Engineer: An exposed tyrosine, ringed by side chains from two binder helices, marks this site on a universal stress family protein from Rhodobacterales.

The target sequence is: MYKNILVPITFDETRDSKTALEIAHAISEDGAKITALHVVEEIPSYVAQYLPEGQMAHNVQDIEATLAEKIKDEVGVDVVVIEGHAGHTIVDYAAKNGVDCIVVASHRPGFQDYFLGSTAARVVRHAPCSVHVVR

The starting 68-residue minibinder is: SQEEKEAEAREAEKIVKKAVKIIFEGDAEELKSIIPELKSARAKAVQPELKESYEFLIQRARAALARQ

Predicted structure:
Amino acid sequence: MYKNILVPITFDETRDSKTALEIAHAISEDGAKITALHVVEEIPSYVAQYLPEGQMAHNVQDIEATLAEKIKDEVGVDVVVIEGHAGHTIVDYAAKNGVDCIVVASHRPGFQDYFLGSTAARVVRHAPCSVHVVR
Amino acid sequence: SQEEKEAEAREAEKIVKKAVKIIFEGDAEELKSIIPELKSARAKAVQPELKESYEFLIQRARAALARQ
């Protein structure tokens, strides 16, 4: 049983997030910490050239509020939003915060590709802890 | 080929400009319509920089739609 579980989440599919959170609860000890982490990708240089002058493309606080609303019925789950590269940020967060298990989805719904997505692959390869891959 | 790269660049400029405008100014219908267009462009893209750009824009369009 795990004491400190990290669940990377996205806006794509709330069913996948719910399933991952259900698994996190199922493998956790009583009183375990469960963190839902969303990584906001940094603006690619190619895209930055087309942004309106003097305006930023994202608002981390608004994203955090939206995600908190989407998972409001999940008891005992903290929401964290960090800007960065998804795979690196997830692994770095786990190492720095004493995470003992990461629960990741293996692919996004609607893709014909059945093998591991790039973020999940990097997490499995580099995680400092156990990784539970949800199919 | 060099000709394919040039065609890809022209298409990318058009799609990225459109997507950025919709993400900042667009309504829910525009956001819903640009997401499949970005996914199709990402699937066709050869250059890694363009694939990353399309993935970024898809995520931002979904976030913007979620705020509607």
């Amino acid at each position: 049983m795990y004491k400190n579980i990290l669940v990377p989440i996205t806006f794509d599919e709330t069913r996948d997030s719910k399933t991952a959170l259900e698994i996190a609860h199922a493998i956790s000890e009583d009183g375990a910490k469960i963190t839902a982490l969303h990584v906001v990708e940094e603006i690619p240089s190619y895209v930055a050239q087309y942004l309106p002058e003097g305006q930023m493309a994202h608002n981390v606080q608004d994203i955090e509020a939206t995600l908190a609303e989407k998972i409001k019925d999940e008891v005992g789950v903290d929401v964290v939003v960090i800007e960065g590269h998804a795979g690196h940020t997830i692994v770095d967060y786990a190492a720095k915060n004493g995470v003992d298990c990461i629960v990741v989805a293996s692919h996004r719904p609607g893709f014909q590709d059945y093998f591991l997505g790039s973020t999940a692959a990097r997490v499995v390869r580099h995680a400092p802890c156990s990784v539970h891959v949800v199919r | 080929s060099q000709e394919e790269k040039e065609a890809e660049a022209r298409e990318a400029e058009k799609i990225v400009k459109k997507a950025v405008k919709i993400i900042f100014e667009g309504d829910a219908e525009e956001l819903k319509s640009i997401i499949p267009e970005l996914k199709s462009a990402r699937a066709k893209a050869v250059q890694p920089e363009l694939k990353e750009s399309y993935e970024f824009l898809i995520q931002r369009a979904r976030a913007a739609l979620a705020r509607q």

Analyst: All structures and binding effects here are a model's presumably reasonable guesses, not measurements. Substitutions are in the binder, and the residues they touch are the target's.

Engineer: Phe56 lies against Glu41 through Pro44 and Val47, while Arg62 forms a salt bridge with Asp12. How is Phe56Trp with Arg62Tyr predicted to affect affinity?

Analyst: It greatly enhances predicted affinity, and this candidate becomes the working design. Trp56 keeps most of the packing and hydrogen-bonds to the Glu41 backbone, which phenylalanine cannot do. Tyr62 rests on Phe11 and Asp12. Either could explain the gain.

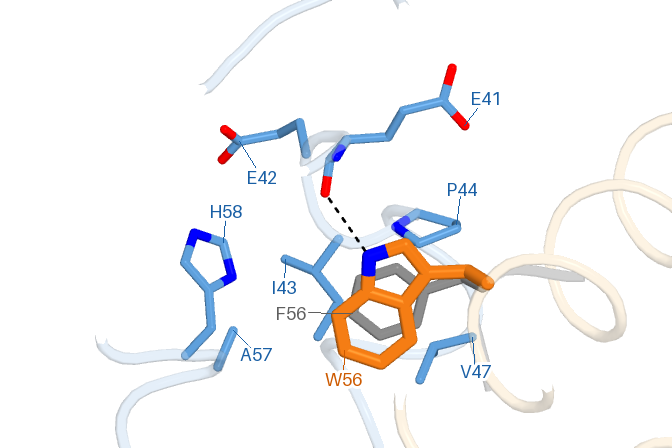
Phe56Trp beside target Glu41 through Pro44, with the old side chain gray, the new one orange and target residues blue. Throughout, dashed lines are the polar contacts of just the one model drawn; the text goes by what most predictions agree on, which may be fewer bonds.

Engineer: Ala12 touches Tyr46, that exposed tyrosine, and Arg60 now hydrogen-bonds to His38. Should I expect Ala12Gly with Arg60Leu to change binding?

Analyst: Expect a change for the worse. Leu60 reaches target Val60 and Ile63, but Gly12 hardly meets Tyr46. Glycine may cost packing and helix stability, though leucine could share the blame.

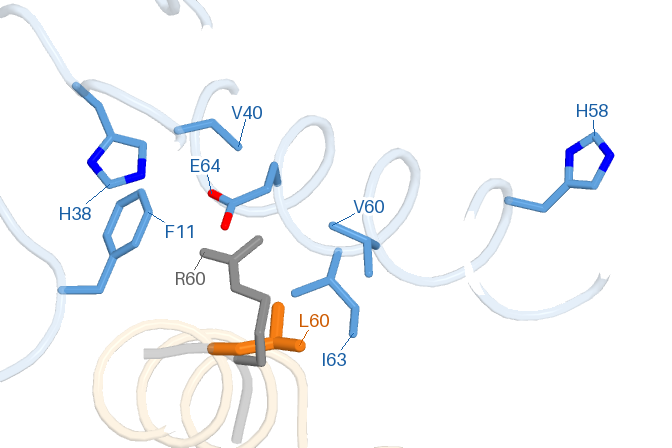
Arg60Leu near target His38, Val60 and Ile63.

Engineer: Val16 nestles among Tyr46, Val47 and Tyr50, and Glu55 sits near the similarly charged Asp12. Does Val16Ser with Glu55Gln improve recognition?

Analyst: No, predicted recognition worsens. Ser16 retains only Tyr50, and Gln55 grazes Asp12 and Arg108. Lost hydrophobic packing probably outweighs any relief from repulsion.

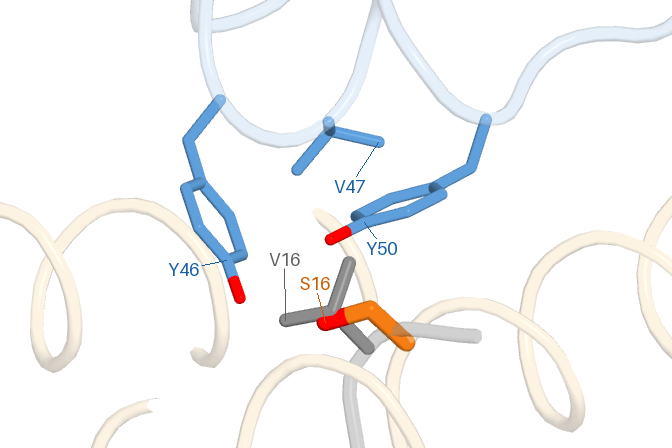
Val16Ser beside target Tyr46, Val47 and Tyr50.

Engineer: At that same cluster, does Val16Glu bind more tightly than the working design?

Analyst: No, far less tightly in the prediction. Glu16 touches only Tyr50, while binder Ala12 loses Tyr46 and binder Gln59 loses its packing against Thr10. Burying a charge among these nonpolar surfaces is probably costly.

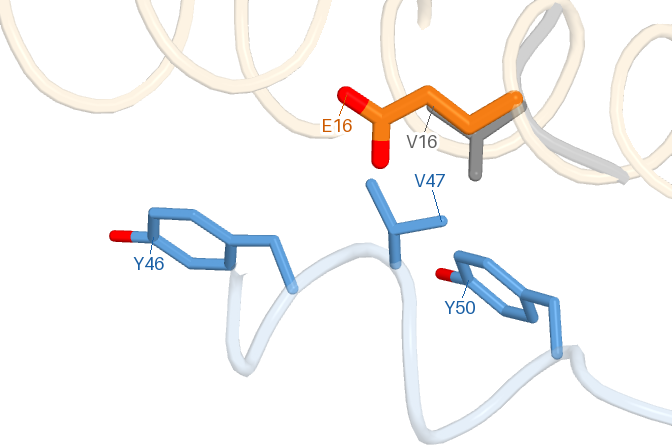
Val16Glu beside target Tyr46, Val47 and Tyr50.

Engineer: Glu49 leans on Tyr46 from the binder's third helix. How would you categorise Glu49Gln?

Analyst: Affinity-neutral, as modelled, so Glu49 stays. Glutamine keeps the contact, suggesting that the charge matters little.

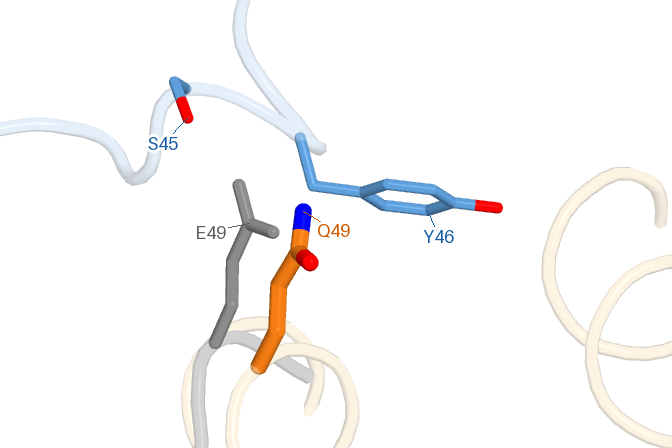
Glu49Gln near target Ser45 and Tyr46.

Engineer: Phe24 covers Leu51, Gln55 and Ala57, and Trp56 bonds to the Glu41 backbone. Should Phe24Lys with Trp56Tyr leave binding intact?

Analyst: It is expected to weaken binding. Lys24 only brushes Pro52. Tyr56 keeps Ile43, Pro44 and Val47 but loses the hydrogen bond. Either loss may matter, despite a new salt bridge from binder Glu55 to Arg108.

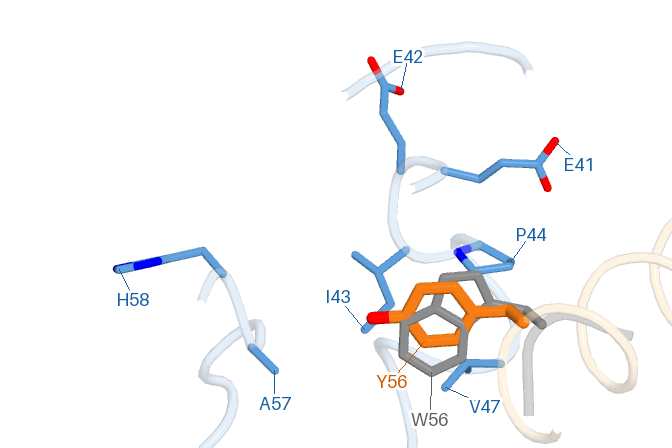
Trp56Tyr beside target Glu41 through Pro44 and Val47.

Engineer: Gln59 touches Thr10 and hydrogen-bonds to Asp12, while Arg60 bonds to His38. Does Gln59Glu with Arg60Gln improve recognition?

Analyst: No, computed recognition is essentially unaffected, and neither is kept. Glu59 hydrogen-bonds to the backbone of Phe11 and Asp12, while Gln60 finds no lasting partner. The effects may cancel, or both may be small.

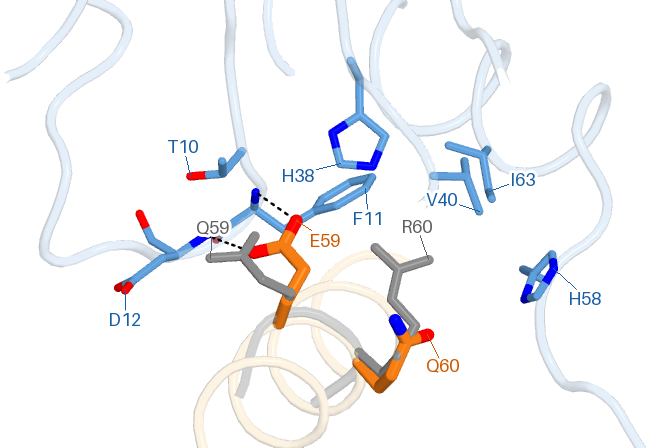
Gln59Glu and Arg60Gln near target Thr10, Phe11, Asp12 and His38.

Engineer: Ala63 touches Phe11. Does the Ala63Ile candidate bind more tightly?

Analyst: Yes, it is predicted to, and it becomes the working design. Isoleucine keeps Phe11 and reaches the target's own Ile63, probably filling hydrophobic space that alanine leaves empty.

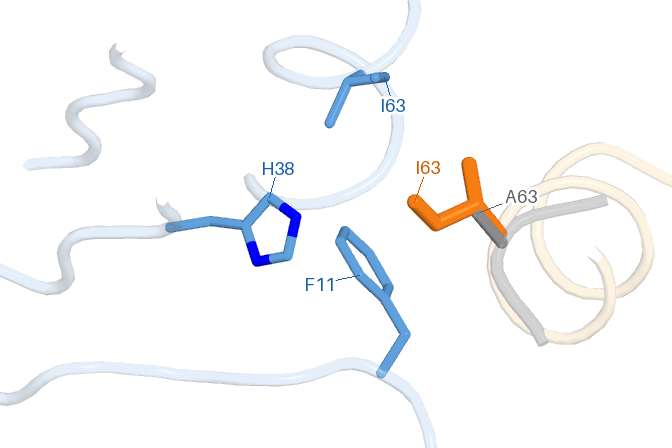
Ala63Ile among target Phe11, His38 and Ile63.

Engineer: Ser53 just skims Pro44, Tyr46 and Val47. Which category fits Ser53Thr?

Analyst: Strongly affinity-reducing, by prediction. Thr53 presses on Tyr46, which gains a hydrogen bond to the backbone of binder Ala9 and loses binder Glu49. The branched side chain might shift the tyrosine, but the contacts hardly explain so large a drop.

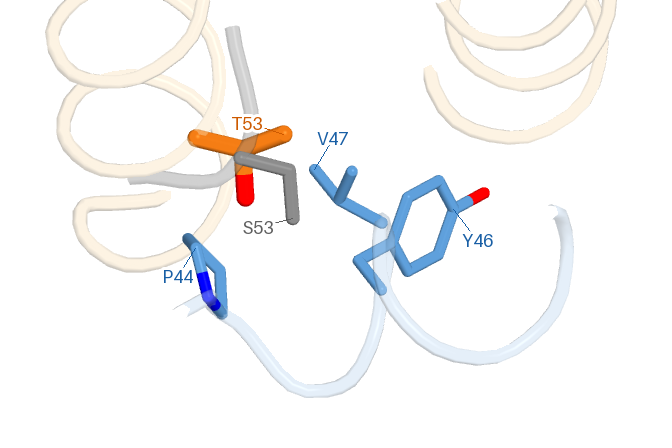
Ser53Thr beside target Pro44, Tyr46 and Val47.

Engineer: Take that lightly engaged serine again, with the tryptophan bonded to Glu41. Should I expect Ser53Phe with Trp56Tyr to change binding?

Analyst: Yes, the predicted change is for the worse. Phe53 contacts Pro44, Tyr46 and Val47, but binder Glu49 and Leu50 lose Tyr46, and Tyr56 lacks the backbone bond. The added ring may displace useful contacts, though its effect is not isolated.

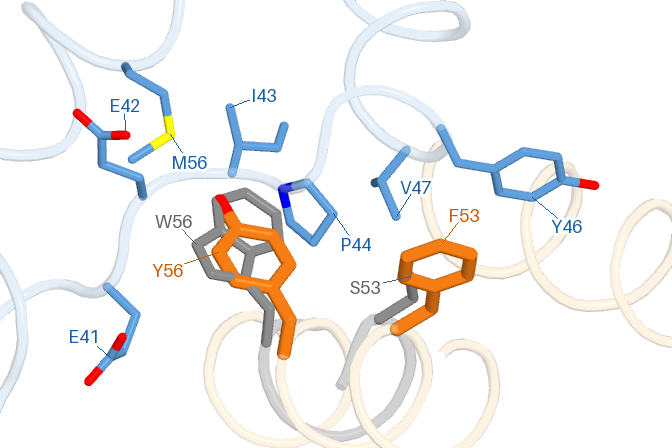
Ser53Phe and Trp56Tyr near target Glu41, Pro44, Tyr46 and Val47.

Engineer: Tyr62 rests on Phe11 and Asp12, and Trp56 still holds the Glu41 loop. Does Trp56Tyr with Tyr62Glu improve recognition?

Analyst: No, modelled recognition worsens. Tyr56 lies along the loop without the hydrogen bond. Glu62 keeps both neighbours but brings a negative charge beside Asp12. Both changes plausibly hurt.

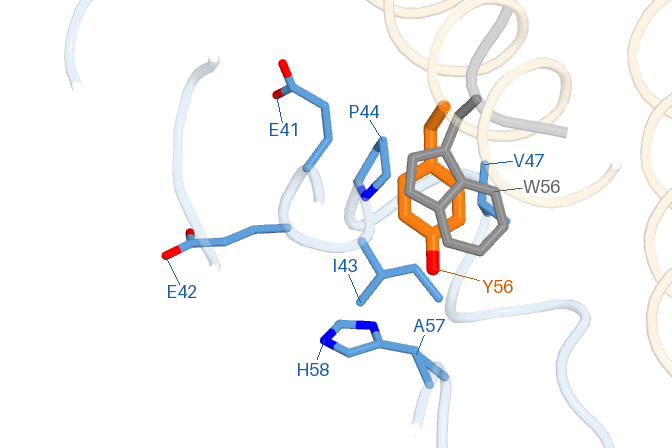
Trp56Tyr along target Glu41 through Pro44.

Engineer: Phe24 covers Leu51, Gln55 and Ala57, while Arg67 touches Thr66 and forms a salt bridge with Asp62. Does Phe24Ser with Arg67Tyr bind more tightly?

Analyst: No, less tightly, according to the prediction. Ser24 scarcely reaches Gln55 and Met56. Tyr67 meets His58 and bonds to the Asp62 backbone, apparently too little to replace the aromatic packing and salt bridge.

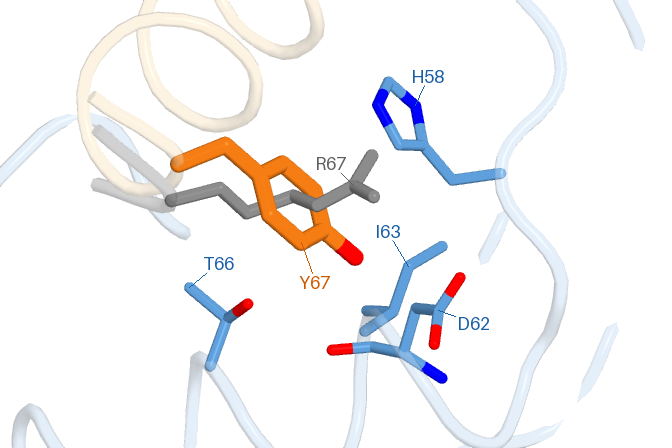
Arg67Tyr near target His58, Asp62 and Thr66.

Engineer: Glu13 lies against Tyr50, and its backbone bonds to Tyr46. How would you categorise Glu13Ala with Phe24Lys, which replaces the ring over Leu51?

Analyst: Affinity-reducing, as computed. Ala13 keeps the backbone bond but loses Tyr50, and Lys24 merely grazes Glu53 and Gly54. Binder Val20 also loses Tyr50, so thinner packing along the first helix is a likely cause.

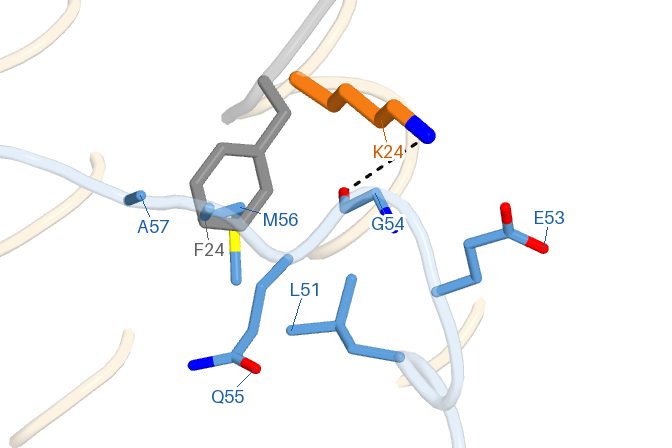
Phe24Lys near target Leu51, Glu53, Gly54 and Gln55.

Engineer: Arg60 now only brushes Ala57 and His58. Should Arg60Tyr leave binding intact or change it?

Analyst: Predicted binding stays intact, and Arg60 remains. Tyrosine settles against both residues and hydrogen-bonds to the Ala57 backbone, yet extra contacts here seem to add little.

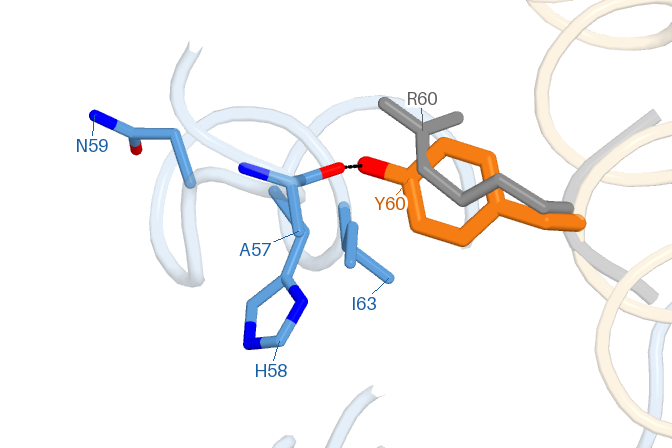
Arg60Tyr beside target Ala57 and His58.

Engineer: Leu50 touches Tyr46, and Glu55 remains near Asp12. Does Leu50Phe with Glu55Lys improve recognition?

Analyst: Yes, predicted recognition improves, and both enter the working design. Phe50 meets Tyr46, while Lys55 only skims Glu41. Aromatic packing, removal of the repulsion with Asp12, or both could be responsible.

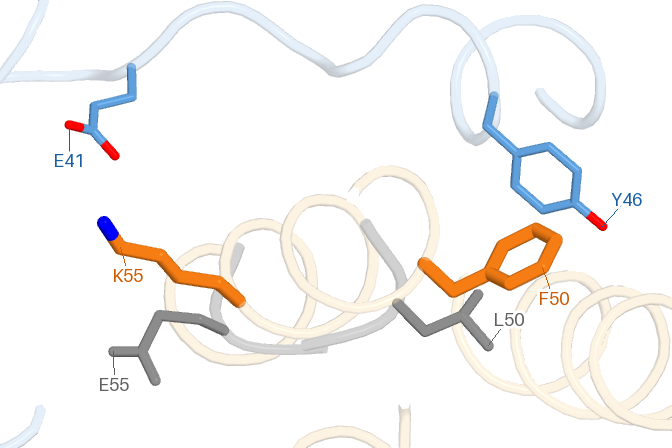
Leu50Phe and Glu55Lys with target Tyr46 and Glu41.

Engineer: Val16 sits among Tyr46, Val47 and Tyr50, while Trp56 bonds to Glu41 and touches Ile43, Pro44, Val47 and Ala57. Does Val16Arg with Trp56Ile bind more tightly?

Analyst: No, far less tightly in the model, which cannot place the binder reliably. New contacts are therefore unknown. A bulky charge in the cluster and loss of the tryptophan ring are both plausible causes.

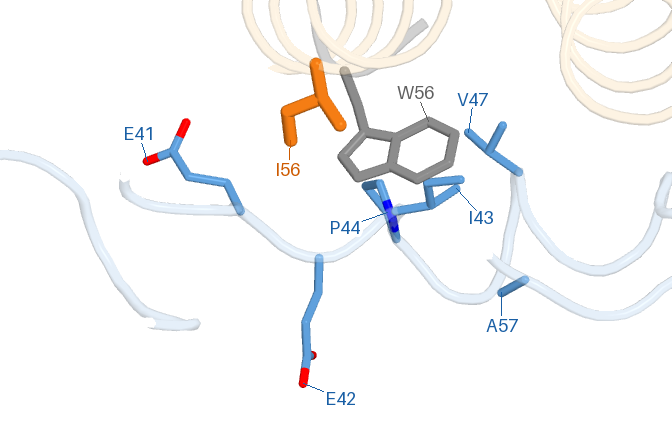
Trp56Ile with target Glu41 through Pro44, Val47 and Ala57.

Engineer: Phe50 lies against Tyr46. Which category fits Phe50Tyr?

Analyst: Affinity-neutral in the prediction, so Phe50 stays. The new ring also touches Tyr46, and its hydroxyl apparently adds nothing.

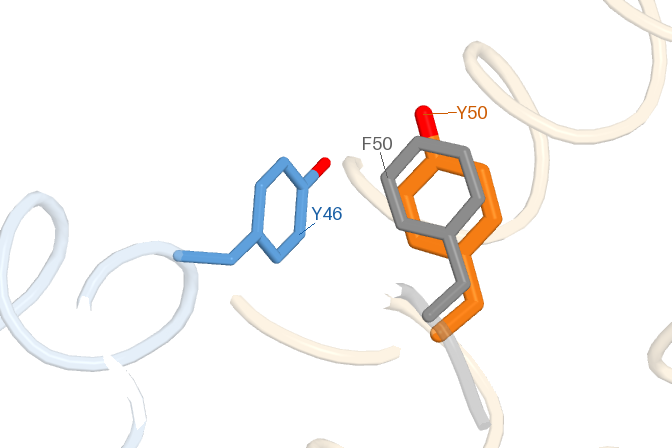
Phe50Tyr beside target Tyr46.

Engineer: Which candidate comes out best overall?

Analyst: The one carrying Leu50Phe, Glu55Lys, Phe56Trp, Arg62Tyr and Ala63Ile. It is predicted to bind far better than the start, with a confidently modelled interface.

Its sequence is: SQEEKEAEAREAEKIVKKAVKIIFEGDAEELKSIIPELKSARAKAVQPEFKESYKWLIQRAYIALARQ

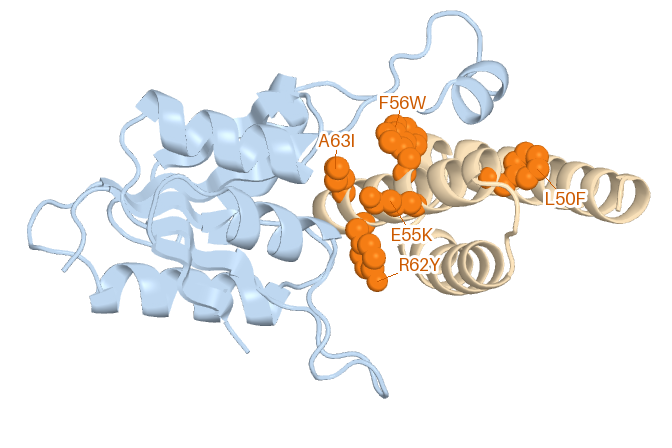
The whole final complex, with the target pale blue, the binder pale orange and side chains that differ from the start as orange spheres.

Engineer: What does this target want from a binder?

Analyst: The predictions favor nonpolar packing around target Tyr46, Val47 and Tyr50, supplied by binder Val16, Ala12 and an aromatic ring at position 50, with a small serine at 53. They favor binder Trp56 bonded to the Glu41 backbone, Phe24 over Leu51, and binder Tyr62 and Ile63 against Phe11. Support for binder positions 16, 53 and 63 comes from single substitutions, while the other preferences rest on pairs.

Binder positions 49 and 60 appear more tolerant. The predictions argue against polar or charged residues at 16 and 24, enlarging 53, replacing the tryptophan, and acidic side chains at 55 or 62 near target Asp12.